How can a small helical protein grip a surface that mixes oily side chains with charged ones, many of them on loops? Covering the first kind releases water, while covering the second is costly unless each charge finds a partner. That is the problem facing a 66-residue minibinder at a site on the tRNA threonylcarbamoyladenosine biosynthesis protein TsaE from Planctomycetia.

Target sequence: MATVLELADESDTERLGQRLAAELPAGRVVALIGPLGAGKTRLVQAVCRALGVAEDVTSPTFVLVNEYRSGRMPVFHFDAYRLRDDDEFLELGPEEYFAAGGLTFIEWGDRVQRCLPPGVVTIQIEPLEGDGRRVTINGV

Starting binder: SERGLSPREFRRLMKRRYARQIKIIAKIIARLDAMDVGGEERRAADAEKRMFEAGLAKVRRMSEAQ

Structure prediction before any mutation:
């Protein structure tokens, strides 16, 4: 069942992050889909803050996985933008992260869709006029 | 958590993960160089590669300490 939300501003993004941190069980994989600047990294930051992560959460623009371990559970933060193909993603050993007992967020996750486990949550973020976003969530 | 891993097992895991990332970043850098992409993007890729190289070196030193 898809859930569609409209986020008016960054405060709404923060509230969504809090909700996801509360609702997603350990081991869940989340594919973030949307154009550059849509707010994918901002949503990961919001979830990490809600989990108590102390590290700075940044987009891993060329490095393909960041690991944040200071919060309630580990967060693994991938960015598939610069990957050539599924084989490069698989070389990172993503299944190890999926099985590690934390949450995995994959920016540009549609680029590696065929490599994702059953039960992946997809979150599509579409910019609207101004600061607004339409967010479509499947699999929660 | 990556539950139940001893410190030695965790260090072995991290050595493997850092090595994988260094390898892929090197491929990305090679593609940027082949496309003559320089400046900020190229420097960012270098900085991230150096970060994982430093992490790998640190873990290797910890594994060698007795």
């Amino acid at each position: 069942m898809a859930t569609v939300l409209e986020l008016a501003d960054e405060s709404d993004t923060e509230r969504l992050g809090q909700r996801l941190a509360a609702e997603l069980p350990a081991g869940r994989v989340v594919a973030l889909i949307g154009p550059l600047g849509a707010g994918k990294t901002r949503l990961v930051q919001a979830v990490c803050r809600a989990l108590g992560v102390a590290e700075d959460v940044t987009s891993p623009t060329f490095v393909l996985v960041n690991e944040y371990r200071s919060g309630r559970m580990p967060v693994f933060h991938f960015d598939a933008y610069r990957l050539r193909d599924d084989d490069e993603f698989l070389e990172l050993g993503p299944e190890e992260y999926f099985a590690a007992g934390g949450l995995t967020f994959i920016e540009w996750g549609d680029r590696v869709q065929r490599c994702l486990p059953p039960g992946v949550v997809t979150i599509q973020i579409e910019p609207l006029e101004g600061d607004g976003r339409r967010v479509t969530i499947n699999g929660v | 958590s990556e539950r139940g891993l001893s410190p030695r097992e965790f260090r072995r895991l991290m050595k493997r993960r850092y090595a994988r990332q260094i390898k892929i970043i090197a491929k990305i850098i090679a593609r940027l160089d082949a496309m003559d992409v320089g400046g900020e993007e190229r420097r960012a890729a270098d900085a991230e590669k150096r970060m994982f190289e430093a992490g790998l070196a640190k873990v290797r030193r910890m594994s060698e300490a007795q």

Every structure and every effect on binding described here comes from computation, not experiment. Each round edits the baseline, meaning the best design so far, and edited residues always belong to the binder.

## Round 1: Positions 1 and 17

Ser1, in a loop, grazes target Ala100. Arg17, on helix 1, forms salt bridges with target Glu67 and Glu96 and rests against Tyr97, close to the like-charged Arg69. What does Ser1→Thr/Arg17→Glu do?

It brings a large predicted loss, and the binder can no longer be placed reliably. Charge reversal is the likely cause, since it would set a carboxylate between two others.

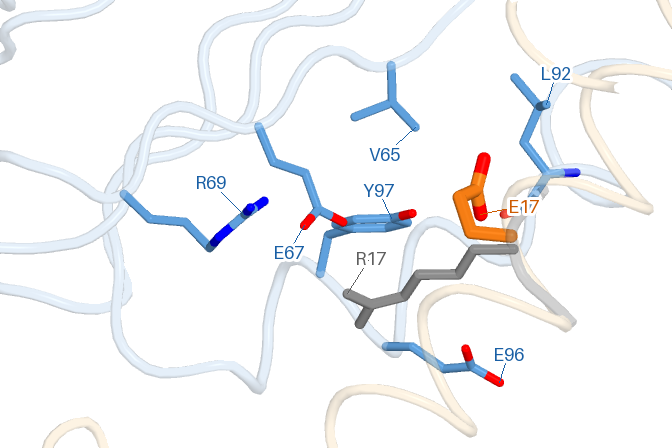
Arg17→Glu, with the old side chain gray, the new one orange, and target residues including Glu67, Arg69, Glu96 and Tyr97 blue. Dashes in these pictures mark polar contacts in a single prediction; the text follows the consensus of the predictions, so the two can differ.

## Round 2: Positions 32 and 44

Leu32 on helix 1 and Ala44 on helix 2 both lie against target Phe62. How does Leu32→Phe/Ala44→Ser fare?

The pair is predicted to be tolerated, with no real gain, so the baseline stays. Both new side chains still meet Phe62, suggesting some freedom in size and polarity here.

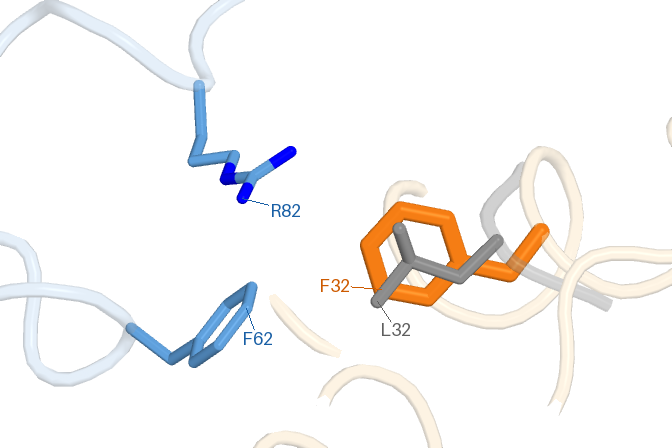
Leu32→Phe beside target Phe62 and Arg82.

## Round 3: Positions 20 and 27

On helix 1, Arg20 lies against target Leu92 and pairs with Glu96, while Lys27 pairs with target Glu91. What follows from Arg20→Glu/Lys27→Val?

Predicted affinity is far lower, and no dependable bound structure emerges. Removing two positive charges and adding a negative one probably spoils the match to this acidic stretch, though each edit's share is unknown.

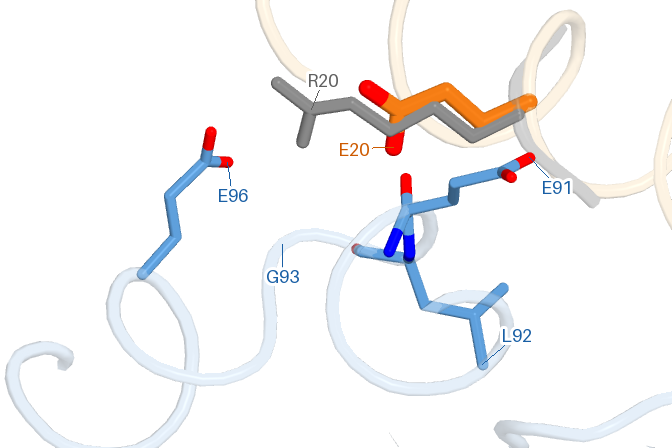
Arg20→Glu laid onto the baseline pose, near target Glu91, Leu92 and Glu96.

## Round 4: Positions 17 and 20

Arg17 and Arg20 share target Glu96 as a partner, and Arg17 also reaches target Glu67. What is the effect of Arg17→Lys/Arg20→Glu?

The variant is a much poorer predicted binder, with no trustworthy placement. Lysine preserves the charge at 17, so suspicion falls on Glu20 repelling target Glu96, but lysine's shorter reach may contribute.

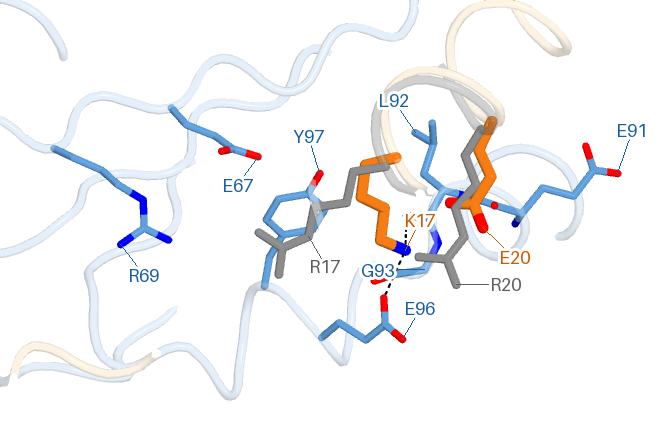
Arg17→Lys/Arg20→Glu among target Glu67, Leu92, Glu96 and Tyr97.

## Round 5: Positions 10 and 17

Phe10, on helix 1, leans on target Arg69, and Arg17 touches target Tyr97 while bridging Glu67 and Glu96. What happens with Phe10→Leu/Arg17→Leu?

The change is predicted to be severely damaging. Leu10 still meets target Arg69 and Leu17 still meets target Tyr97, but both salt bridges from 17 vanish. Nonpolar contact apparently cannot replace them, even with a new hydrogen bond from binder Arg20 to the backbone of target Leu92.

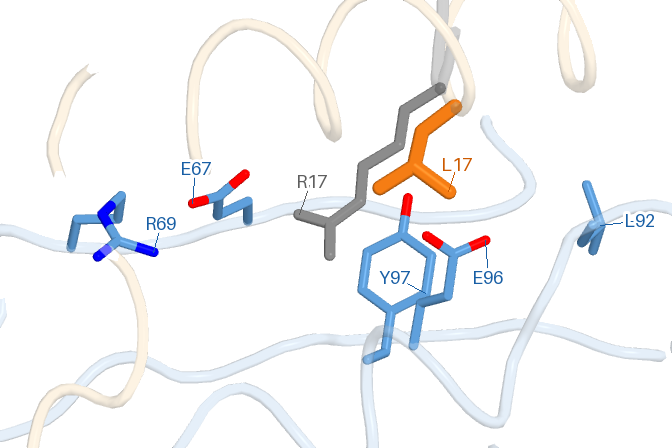
Arg17→Leu near target Glu67, Glu96 and Tyr97.

## Round 6: Positions 10 and 23

Phe10 contacts target Arg69, while Lys23, further along helix 1, only brushes target Glu91. Where does Phe10→Tyr/Lys23→Asn lead?

Predicted affinity is essentially unchanged, and the edits are not kept. Tyr10 retains the contact with Arg69 and adds a hydrogen bond to it, while Asn23 has no lasting partner. The new bond may earn little because water can satisfy the same groups.

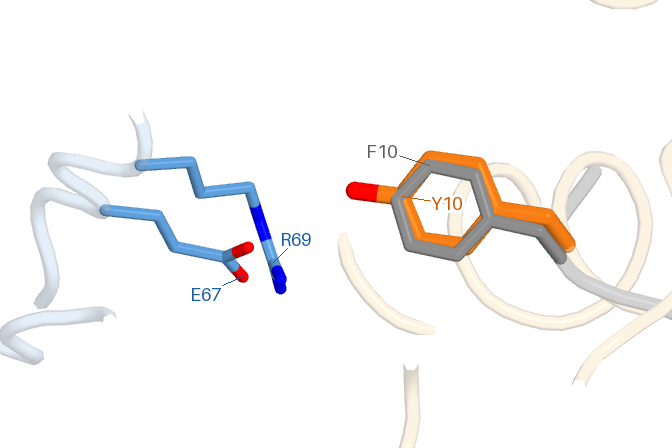
Phe10→Tyr beside target Glu67 and Arg69.

## Round 7: Positions 27 and 32

Lys27 forms a salt bridge with target Glu91, and Leu32 touches target Phe62. How does the design respond to Lys27→Tyr/Leu32→Met?

There is a large predicted loss, and the bound arrangement becomes uncertain. Position 32 accepts another hydrophobic residue in round 2, so replacing the charged Lys27 with a bulky neutral ring is the likelier cause.

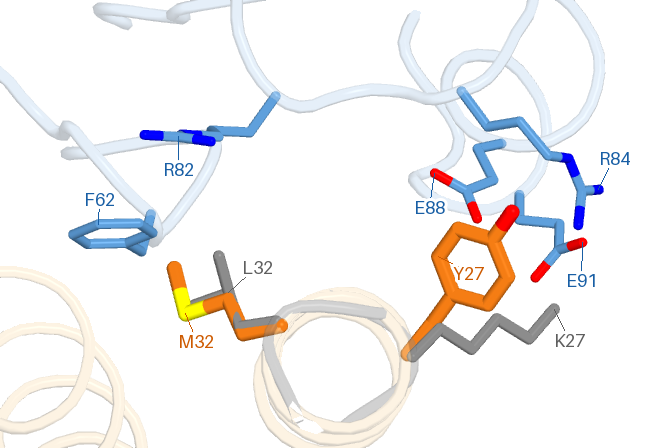
Lys27→Tyr/Leu32→Met laid onto the baseline pose, near target Phe62, Glu88 and Glu91.

## Round 8: Positions 17 and 41

Arg17 bridges target Glu67 and Glu96. Glu41, on helix 2, touches target Phe62 and pairs with Arg82. What comes of Arg17→Lys/Glu41→Ala?

The result is a poorer predicted binder. Lys17 keeps target Glu67 and Tyr97 but misses Glu96, and Ala41 hardly reaches either former neighbour. Arginine's broad guanidinium group seems better suited to spanning two acids, although the edit at 41 prevents a clean comparison.

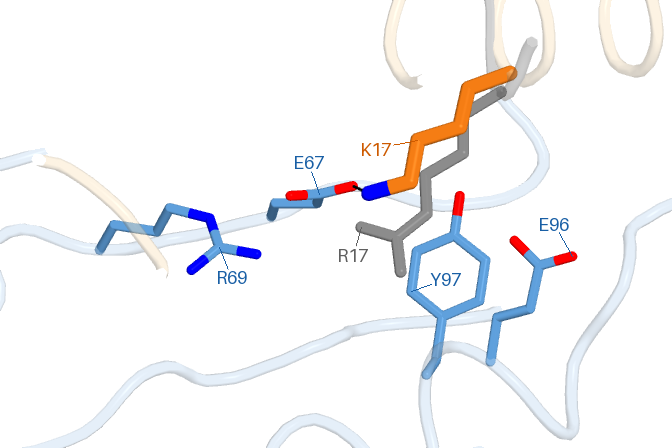
Arg17→Lys with target Glu67, Arg69, Glu96 and Tyr97.

## Round 9: Positions 13 and 20

Leu13, on helix 1, skims target Glu96, whereas Arg20 pairs with that acid and lies against target Leu92. What does Leu13→Tyr/Arg20→Val yield?

Predicted affinity is lower. The binder shifts, Tyr13 hydrogen-bonds to target Glu67 and Tyr97, and Val20 keeps only the Leu92 contact. The added bonds apparently fail to repay the lost salt bridge, and the starting design remains the baseline.

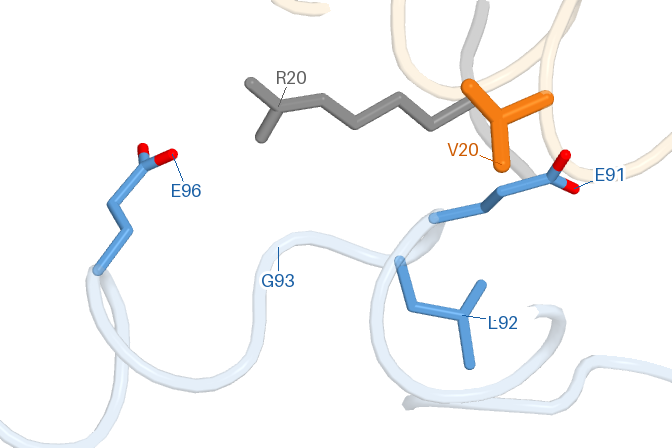
Arg20→Val near target Leu92 and Glu96.

## Round 10: Positions 21 and 48

Gln21, on helix 1, hydrogen-bonds to the target backbone at Leu64 and Val65. Glu48, on helix 2, does likewise at target Phe62 and Val63. How does Gln21→Met/Glu48→Gln turn out?

The pair is predicted to be advantageous and enters the baseline. Those hydrogen bonds disappear, but Met21 nestles against target Leu64 and Val65, and Gln48 stays against target Phe62 and Val63. A nonpolar side chain and a neutral amide plausibly cost less to strip of water on this hydrophobic patch. Neither edit can be credited alone.

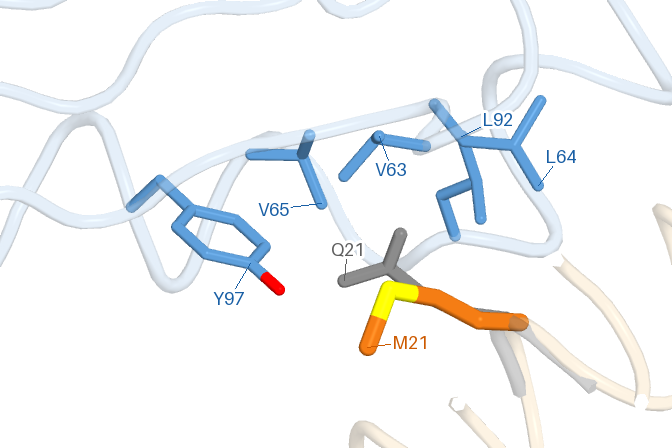
Gln21→Met beside target Val63, Leu64 and Val65.

## Round 11: Positions 14 and 41

Met14, on helix 1, makes only glancing contact with target Glu67. Glu41 still touches target Phe62 and pairs with Arg82. What should be expected of Met14→Asn/Glu41→Asn?

It gives a large predicted gain, and both edits are carried forward. Asn14 remains marginal and Asn41 has no persistent target contact. Elsewhere, binder Ile25 now meets target Val63 and Leu64, and Gln48 hydrogen-bonds to target Arg82, while losses include the bridge from binder Arg16 to target Glu96. The asparagines' own contacts do not explain the gain, which may come from the surrounding interface resettling.

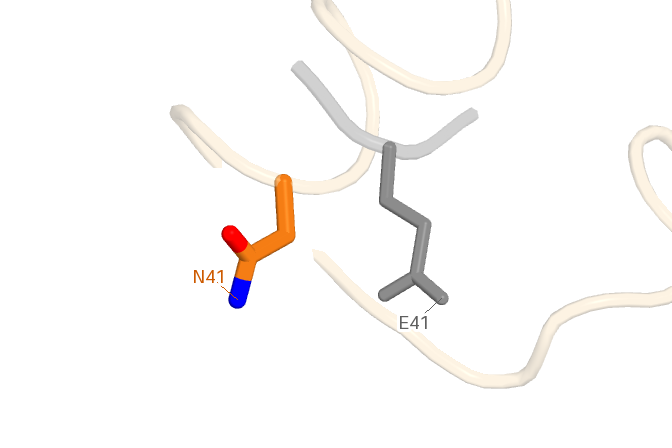
Glu41→Asn, with the old binder laid onto the new pose and no target residue near enough to draw.

## Round 12: Positions 10 and 17

In this baseline, Phe10 still leans on target Arg69, and Arg17 still spans target Glu67 and Glu96. What does Phe10→Ile/Arg17→Pro do?

It is predicted to be damaging. Ile10 loses steady contact, and Pro17 merely grazes target Tyr97. The missing salt bridges and proline's tendency to disturb helices probably both matter. Binder Arg16 regains target Glu96, which may cushion the loss.

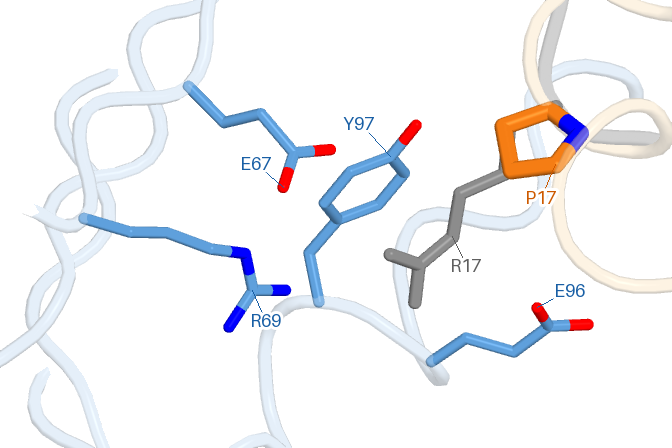
Arg17→Pro near target Glu67, Glu96 and Tyr97.

## Round 13: Positions 20 and 31

Arg20 engages target Leu92 and Glu96. Arg31, on helix 1, pairs with target Glu88, hydrogen-bonds to the backbone of Arg82 and lies against Arg84. How does Arg20→Lys/Arg31→Met compare?

Predicted affinity is much lower, with no well-defined complex. Methionine cannot reproduce the polar contacts of Arg31, a likely cause, but lysine may also be an imperfect substitute at 20.

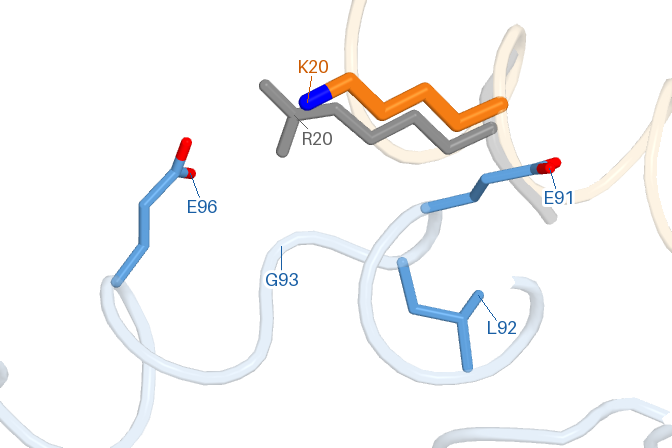
Arg20→Lys laid onto the baseline pose, beside target Leu92 and Glu96.

## Round 14: Positions 27 and 55

Lys27 pairs with target Glu91, and Gly55, on helix 2, sits just within reach of target Phe62 and Val63. What results from Lys27→Arg/Gly55→Arg?

The predicted loss is large. Arg27 switches to target Glu88, close to the positive Arg84, and Arg55 only brushes target Leu92 and Gly93. Binder Ile25 and Val59 lose target Val63, and Phe52 loses target Thr61. Bulk at 55 may disrupt this packing, while the edit at 27 shows that keeping a charge need not keep its partner.

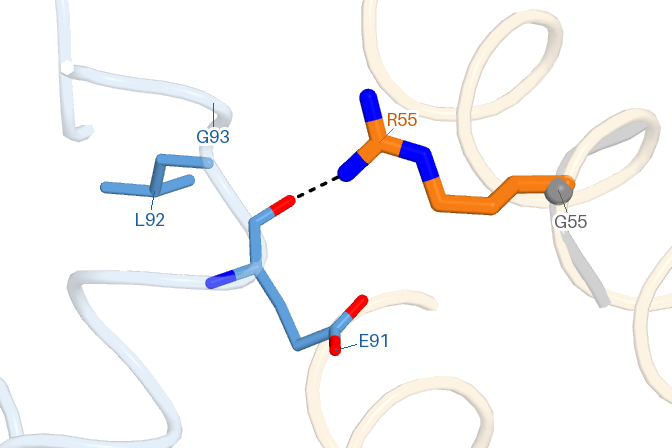
Gly55→Arg near target Glu91, Leu92 and Gly93, with the old binder laid onto the new pose.

## Round 15: Positions 21 and 24

Met21 rests on target Val65, and Ile24, one turn along helix 1, fits among target Leu64, Glu88, Glu91 and Leu92. What happens with Met21→Arg/Ile24→Leu?

This is a far poorer predicted binder. The pose shifts, with Arg21 leaving Val65 to pair with target Glu96 and hydrogen-bond to the backbone of Leu92 and Gly93. Leu24 loses target Glu91. The arginine may draw the binder out of its earlier fit, though the altered branching at 24 could also contribute.

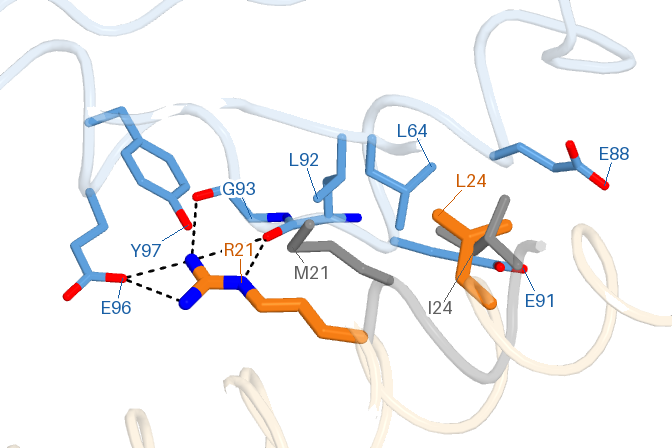
Met21→Arg/Ile24→Leu among target Leu64, Glu88, Leu92 and Glu96.

## Round 16: Positions 17 and 31

Arg17 pairs with target Glu67 and Glu96, and Arg31, four turns away, with target Glu88. What is the effect of Arg17→Gln/Arg31→Val?

The edits are predicted to be highly damaging, leaving the binder's position unresolved. Neither replacement is charged, so helix 1 presumably loses two widely spaced anchors at once.

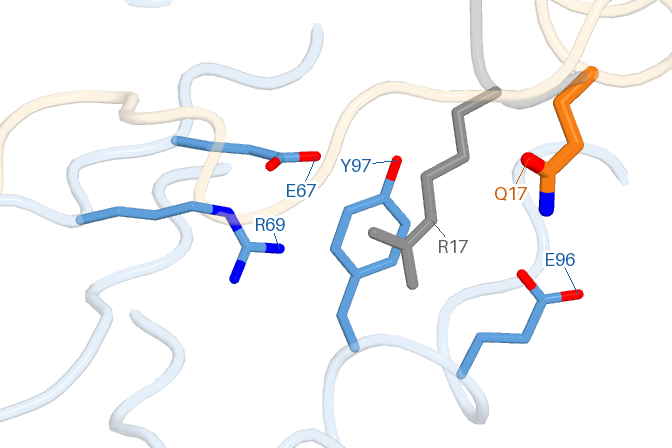
Arg17→Gln laid onto the baseline pose, near target Glu67, Glu96 and Tyr97.

## Round 17: Positions 52 and 55

Phe52, on helix 2, sits against target Thr61, Phe62 and Arg82, while Gly55 lightly touches target Phe62 and Val63. How does Phe52→Met/Gly55→Asp fare?

Predicted affinity is far lower. Met52 retains only Phe62, while Asp55 presses on target Phe62 and Val63 and hydrogen-bonds to the latter's backbone. Losing the broad ring and placing a charge against hydrophobic residues probably outweigh that bond.

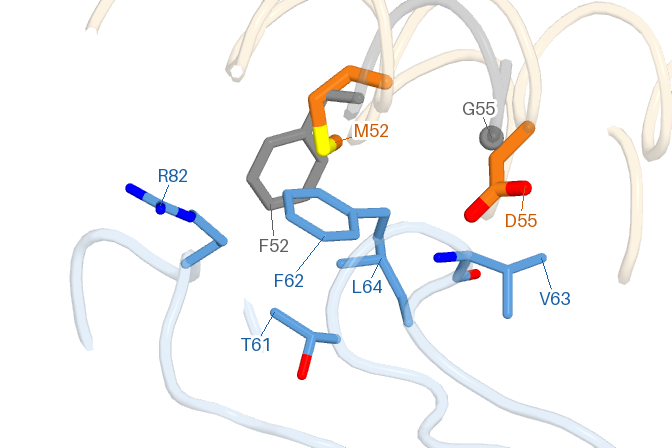
Phe52→Met/Gly55→Asp with target Thr61, Phe62, Val63 and Arg82.

## What this target wants

The best design comes from round 11. It carries Met14→Asn/Gln21→Met/Glu41→Asn/Glu48→Gln and is a far better predicted binder than the start.

Final binder: SERGLSPREFRRLNKRRYARMIKIIAKIIARLDAMDVGGENRRAADAQKRMFEAGLAKVRRMSEAQ

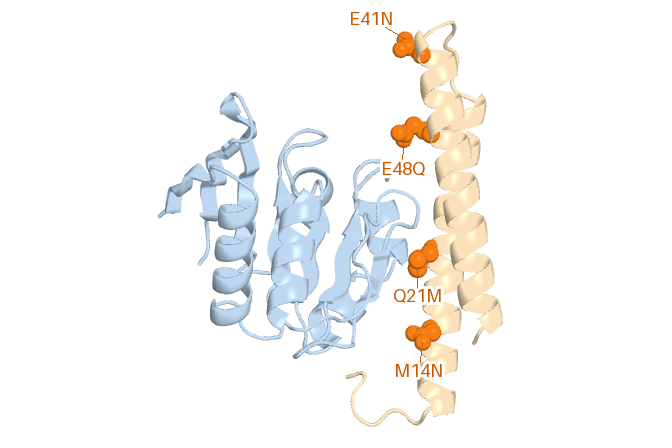
The whole final complex, with the target pale blue, the binder pale orange and side chains that differ from the start as orange spheres.

The predictions favor a row of positive side chains on helix 1, matched to the target's acids: Arg17 to Glu67 and Glu96, Arg20 to Glu96, Lys27 to Glu91, and Arg31 to Glu88. Every variant altering one of these brings a predicted loss, although each also carries a second edit.

Beside that row, they favor hydrophobic cover for the target segment from Thr61 to Val65, supplied by binder Met21, Ile24, Ile25, Met51, Phe52 and Val59. Neutral amides at 14, 41 and 48 belong to the favored combination, with their separate contributions unresolved. Binder positions 10, 23, 32 and 44 tolerate some substitution in the starting design.

The predictions argue against removing or reversing the four positive charges, and against assuming that lysine and arginine are interchangeable. They also disfavor the variants that put a charge at 21 or 55, give up the ring at 52 or place proline at 17. Extra hydrogen bonds alone are a poor guide to predicted affinity here: the favored design keeps its charge pairs on the target's acids and presents uncharged side chains to the hydrophobic patch.